Q: The target is the spermidine/putrescine-binding periplasmic protein of Tropicibacter naphthalenivorans: MLNEKYTAMIRNDGYFAELTPDNVPNMADVIEPAVLKGNTAVTGMLAPLVIAYGTDLVSEPPKGWADLWDERFTGQLGLYKITNSAATMMAMWAGEHFGSGRDDIETAVAKFKELGPFPQIGYSAQLTPLLSQGQVAVAPIDLGEVKAMQEAGIPIDYVVPEEGMLVFDHSFSVFENSADKRLGFDYINFALSPEIQLSMAENWLIAPTNKTVELPEELQKWPL

The starting design is a 63-residue minibinder: MRLFRERVVFANLEEALRGVDPSTREPLLDLTERFLARFGVDDPERVYDAVVVVEDFSFYSSS

Predicted complex (target, then binder):
Amino acid sequence: MLNEKYTAMIRNDGYFAELTPDNVPNMADVIEPAVLKGNTAVTGMLAPLVIAYGTDLVSEPPKGWADLWDERFTGQLGLYKITNSAATMMAMWAGEHFGSGRDDIETAVAKFKELGPFPQIGYSAQLTPLLSQGQVAVAPIDLGEVKAMQEAGIPIDYVVPEEGMLVFDHSFSVFENSADKRLGFDYINFALSPEIQLSMAENWLIAPTNKTVELPEELQKWPL
Amino acid sequence: MRLFRERVVFANLEEALRGVDPSTREPLLDLTERFLARFGVDDPERVYDAVVVVEDFSFYSSS
Repeated sequence: MLNEKYTAMIRNDGYFAELTPDNVPNMADVIEPAVLKGNTAVTGMLAPLVIAYGTDLVSEPPKGWADLWDERFTGQLGLYKITNSAATMMAMWAGEHFGSGRDDIETAVAKFKELGPFPQIGYSAQLTPLLSQGQVAVAPIDLGEVKAMQEAGIPIDYVVPEEGMLVFDHSFSVFENSADKRLGFDYINFALSPEIQLSMAENWLIAPTNKTVELPEELQKWPL
Repeated sequence: MRLFRERVVFANLEEALRGVDPSTREPLLDLTERFLARFGVDDPERVYDAVVVVEDFSFYSSS
């Protein structure tokens, strides 16, 4: 019931209010790809997924997603359970790259089975002890987690995959029939404000969707 | 350039704030707490009842 409600909401444009610069002023400043479904949703949080590797364990880093199938990583790959969003992203990439498209579930499953059994990783935070203890040497992980691990002194680095980046994004909408639509618009406008967008980048390496945000020098080394 | 966009698991703001995924929860919690304080909102349910958060993911090709 709950999942059916949310599924119906994203496929029924009449459920959500239009987001315009008149009701959400910062909509004027967002990048075009962040504006969704006829201006009924806006992406406020872009979280890149990269390939992390243990610098003590890997002498030749992977260059991209396809390299994860290289036998040199057998038994050393940390991969999320298929029910995790990151694993779903990788499955669709595998269907696109190895199969007939991102909807080729059969190919994606077959390719994941080739990678063998994995530690049970549900979330990125469960990966940290595995990498730090050397139980895995390479893993897809949020960019912000790489930064956090480096700051904790873990010998880890990352590559931006040569095929391209997989990105989590979170979009916001306001229910058309809400008694508190103004408050919803104010929340979204606040989320898109330069102050909040910069804070998200500084704290979690979440890429801004507000194009007026200039990242400080220390963040410019990251692929944001 | 974004090559494709897919929607998977959906959560409203309340569910995302109570979710088990720390990478989503921490930024949303910080945002929401700062909003409630800045705008003087006594009843967080008013925000939860107005705003939907949807988790999506995208592939951005290197070319």

Where does it sit?

A: Its second helix lies against target Tyr187, Phe190, Met200 and Trp204, while its strand pairs with the target backbone from Met165 to Ser173. All structures here, and all gains, losses and neutral effects, are computed rather than measured.

Q: With the starting design as the reference, is E26A+L31A+F35L favourable or unfavourable for binding?

A: Strongly unfavourable, by prediction. Binder Leu31 nestles among target Tyr187, Phe190, Ala191, Ile196 and Met200; alanine reaches just Met200 and Trp204. Leucine at 35 gives up target Leu183 and Asp186, and Ala26 leaves Trp204. Thinner hydrophobic packing is a plausible cause, though no edit is isolated.

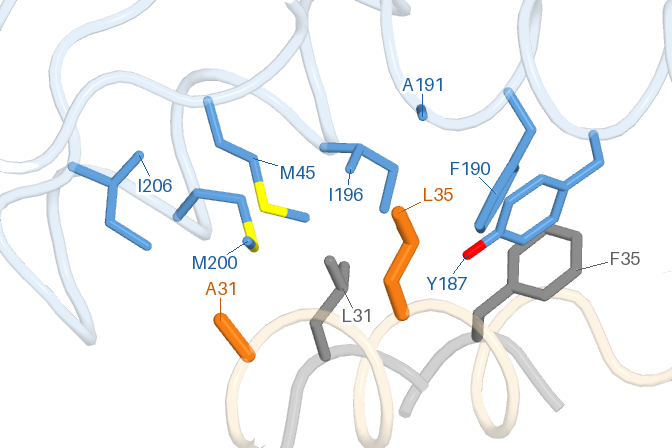
F35L and L31A near target Tyr187, Phe190 and Met200, with the old binder laid onto the new pose; old side chains are gray, new ones orange and target residues blue. These views use one predicted model apiece and draw its polar contacts as dashes; the discussion ignores those that don't recur across predictions.

Q: Would R5K disrupt binding?

A: No, predicted binding looks undisturbed. Lysine in this binder loop loses contact with target Leu36 but keeps the salt bridge to Asp169, so either positive side chain seems to serve.

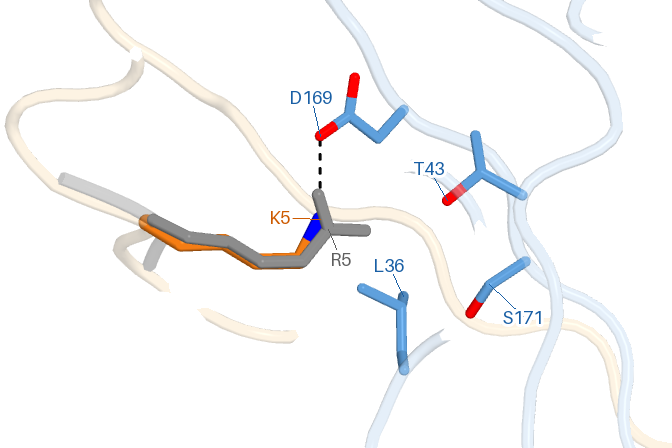
R5K beside target Leu36 and Asp169.

Q: Is complex formation favoured or disfavoured by E6V+T32V+Y60R?

A: Neither, in the prediction. Binder Val6 keeps target Met92 but loses the salt bridge to Arg102. Val32, lacking a hydroxyl, rests on target Tyr187 without hydrogen bonding to it. Arg60 retains tyrosine's contacts with target Met165 and Val167.

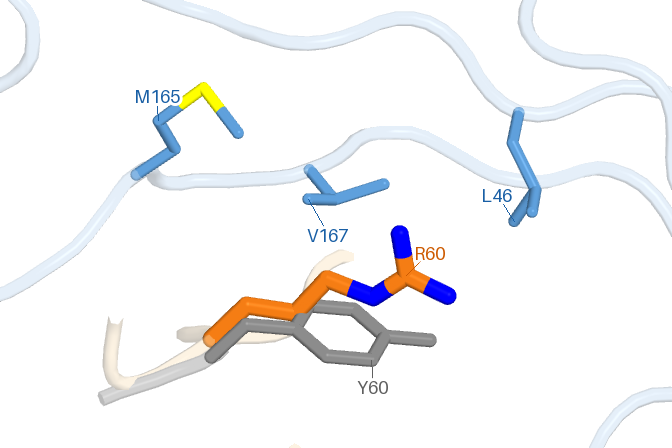
Y60R beside target Met165 and Val167.

Q: Should the E6L mutant keep, gain or lose binding?

A: It is predicted to gain, and becomes the reference. Binder Glu6 touches target Met92 and pairs with Arg102, but also lies near the negative Asp103. Leucine settles against Ser85 and Thr88 instead, and binder Phe4 picks up target Met89. Nonpolar packing may suit this loop better than those mixed charges.

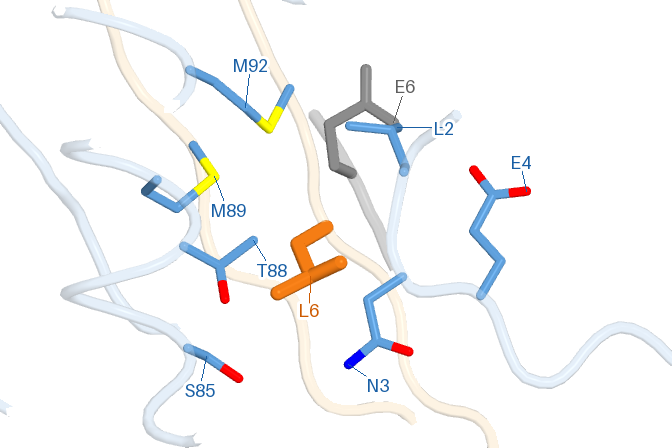
E6L near target Ser85, Thr88 and Met92.

Q: Is A50E favourable or unfavourable?

A: Unfavourable, as modelled. Binder Ala50, ending the third helix, sits against target Asp180. Glutamate adds hydrogen bonds to Ser178 and the Asp180 backbone, but binder Arg46 loses its packing on Asp180. A larger, negative side chain beside an aspartate may cost more than those bonds repay.

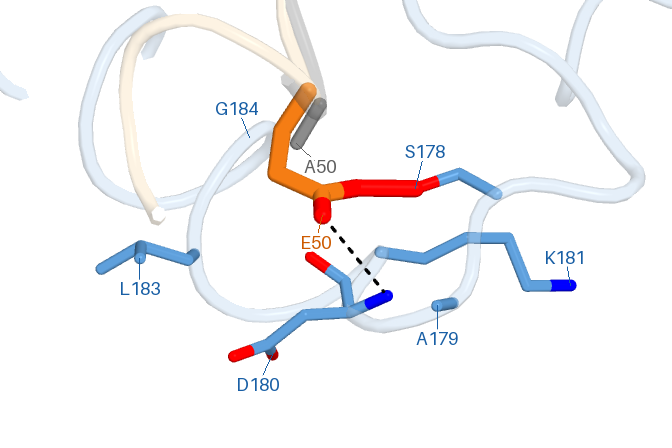
A50E beside target Ser178 and Asp180.

Q: Would L28F+V47S+A50L disrupt binding?

A: Yes, the predicted disruption is severe, and the binder shifts position. Its Phe28 adds target His170 to Met45 and Phe172, but Ser47 loses valine's hold on Tyr187, and residue 50 moves from Asp180 to Tyr187. Lost hydrophobic contact at 47 or crowding at 28 or 50 could each contribute.

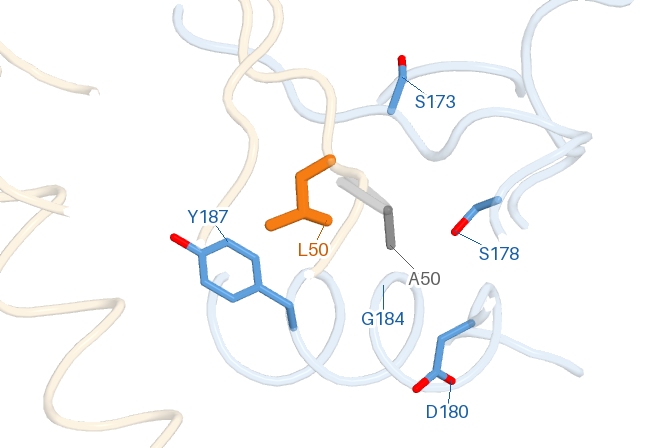
A50L with target Asp180, Gly184 and Tyr187.

Q: Does P27S favour or disfavour the complex?

A: Neither; predicted formation is unaffected. Serine, early in the binder's second helix, loses proline's contacts with target Met45 and Ile206 but keeps Met200 and Trp204. The ring appears dispensable.

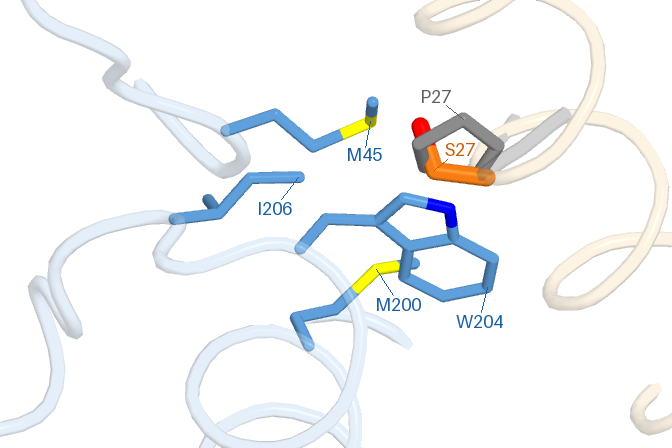
P27S with target Met45, Met200, Trp204 and Ile206.

Q: Is P22G+P27A+Y60R expected to keep, gain or lose binding?

A: It is expected to gain, so these edits join E6L in the reference. Binder Gly22 leaves target Tyr123, and Ala27 keeps Met200 and Trp204. Arg60 trades packing on target Val167 for a hydrogen bond to the Pro223 backbone. Removing the prolines may let the helix start resettle, since binder Ser23 gains hydrogen bonds with target Asp142 and Glu145. No edit can take sole credit.

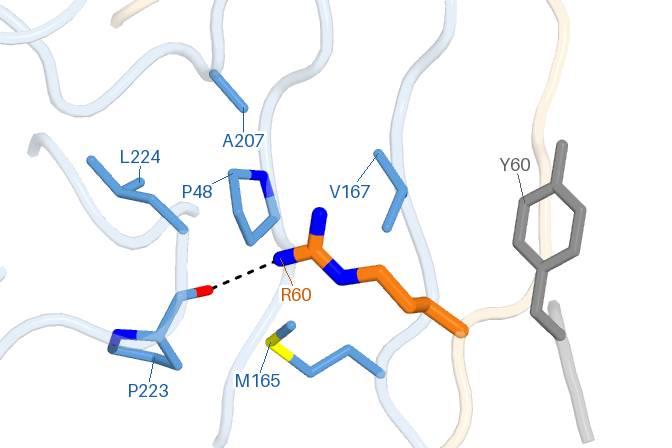
Y60R near target Met165, Val167 and Pro223, with the old binder laid onto the new pose.

Q: Is D30E favourable or unfavourable?

A: Neither; it looks neutral in the prediction. Both acids lean from the binder's second helix onto target Trp204, and the extra methylene finds no new partner.

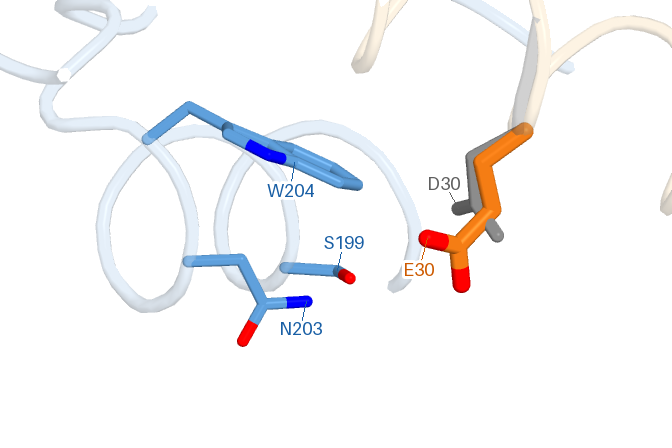
D30E beside target Trp204.

Q: Would L6V disrupt binding?

A: No, modelled binding holds, and the reference keeps leucine. Binder Leu6 now rests on target Met92, which valine also reaches. Valine brought no gain within E6V+T32V+Y60R, however, so simply removing the charge may not explain E6L.

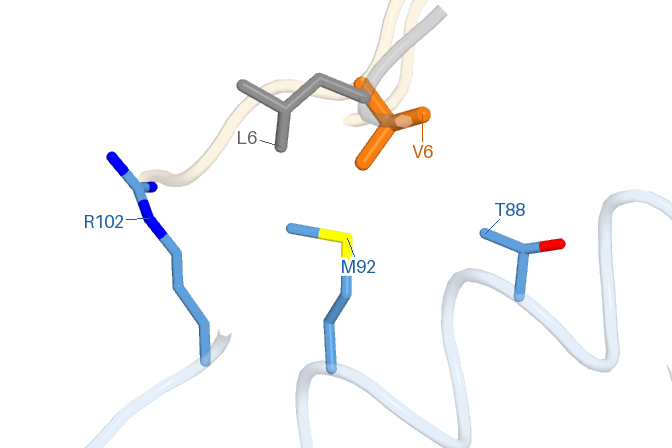
L6V near target Thr88, Met92 and Arg102.

Q: Is complex formation favoured or disfavoured by L6T+V9L+V47E?

A: Heavily disfavoured, by prediction. Binder Thr6 loses target Met92, and residue 9 moves from target Tyr6 to Tyr187, which binder Leu13 leaves. Glu47 abandons valine's contacts with target Leu183 and Tyr187. A polar residue at 47 again accompanies a large loss, suggesting this patch prefers a hydrophobic one, though both mutants carry other edits.

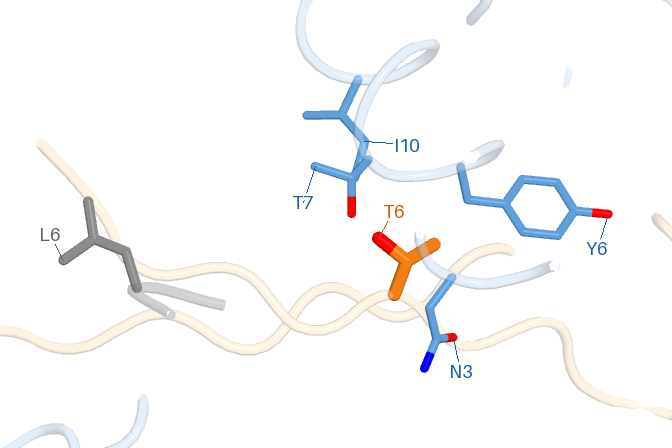
L6T near target Tyr6, Thr7 and Ile10, with the old binder laid onto the new pose.

Q: Should E55Y keep, gain or lose binding?

A: It is predicted to lose binding. Glu55, on the binder's strand, hydrogen bonds to target Ser85 and His170 and lies against Phe168. Tyrosine keeps only packing on His170, so its ring seems a poor substitute for the carboxylate's polar contacts.

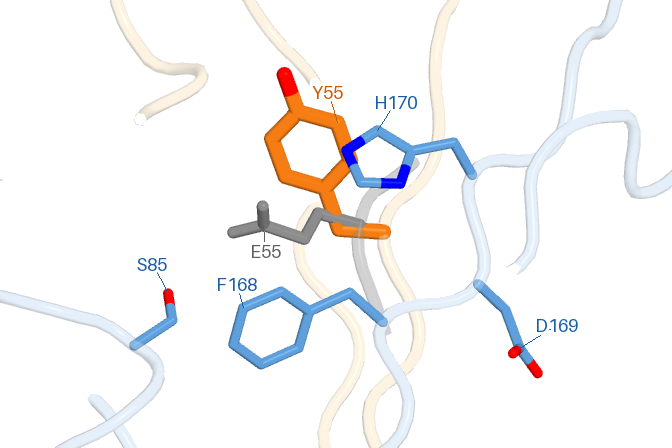
E55Y with target Ser85, Phe168 and His170.

Q: Is T24D+V54I+S58I favourable or unfavourable?

A: The prediction is neutral. Binder Asp24 keeps target His170, loses Met45 and brings a like charge near Asp142. Ile54 and Ile58 preserve the backbone bonds to target Ser171 and Val167, as befits strand-favouring residues, and Ile58 also touches Asp169. Small effects may cancel.

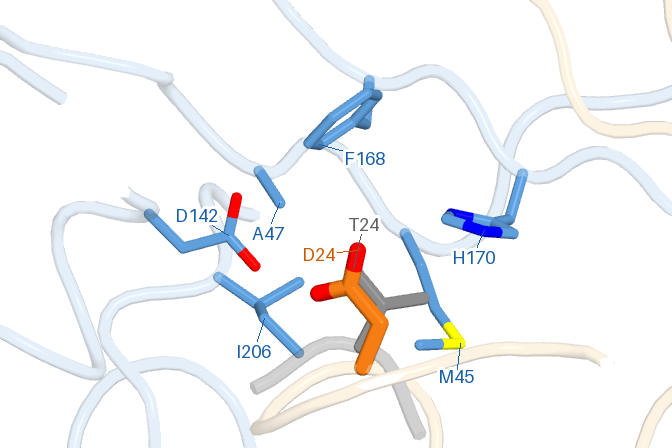
T24D near target Met45, Asp142 and His170.

Q: Would R38Y disrupt binding?

A: No, it looks undisturbed in the model. Tyrosine, late in the binder's second helix, still lies on target Phe190 but cannot form arginine's salt bridge to Glu195. That bridge seems expendable, perhaps because binder Arg34 also pairs with Glu195.

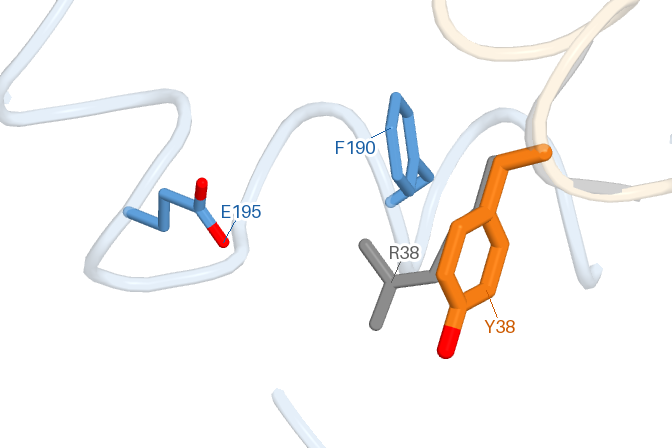
R38Y beside target Phe190 and Glu195.

Q: Does F4L+S23P+R46D favour or disfavour the complex?

A: Neither, as computed. Binder residue 4 has no lasting target contact before or after. Pro23 replaces serine's hydrogen bonds with packing on target Asp142, Gly144 and Glu145, while Asp46 forfeits the salt bridge to Asp180 and only grazes Leu183. The contacts do not explain why this costs so little.

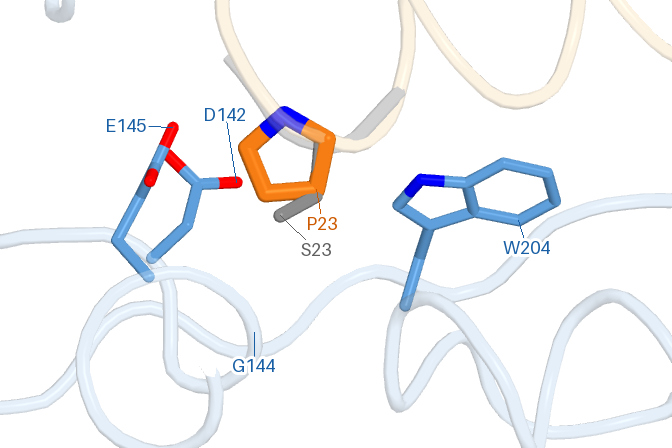
S23P with target Asp142, Gly144, Glu145 and Trp204.

Q: Which design comes out best?

A: The one carrying E6L+P22G+P27A+Y60R, predicted to bind better than the start through a confidently modelled interface: MRLFRLRVVFANLEEALRGVDGSTREALLDLTERFLARFGVDDPERVYDAVVVVEDFSFRSSS

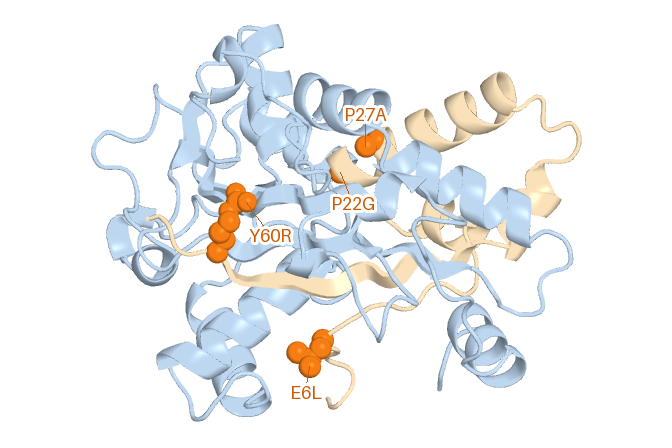
The final complex, target pale blue and binder pale orange, with side chains that differ from the start as orange spheres.

Q: What does this target want from a binder?

A: The predictions favour a hydrophobic helix face and a paired strand. Binder Leu31 and Phe35 cover the patch around target Tyr187 and Phe190, with Val47 on Leu183 and Tyr187. Mutants that shrink the first two or make the third polar fare much worse, though always alongside other edits. The strand from binder Val52 to Arg60 supplies backbone hydrogen bonds, with Glu55 best kept as a polar partner for target Ser85 and His170.

The predictions also favour leucine or valine at binder position 6, near target Met92, and the combination of Gly22, Ala27 and Arg60. Position 50 is safest kept small, avoiding an acid beside target Asp180, and tyrosine is best avoided at 55. Binder positions 5, 30 and 38 tolerate the replacements tried, and extra hydrogen bonds alone do not guarantee better predicted binding.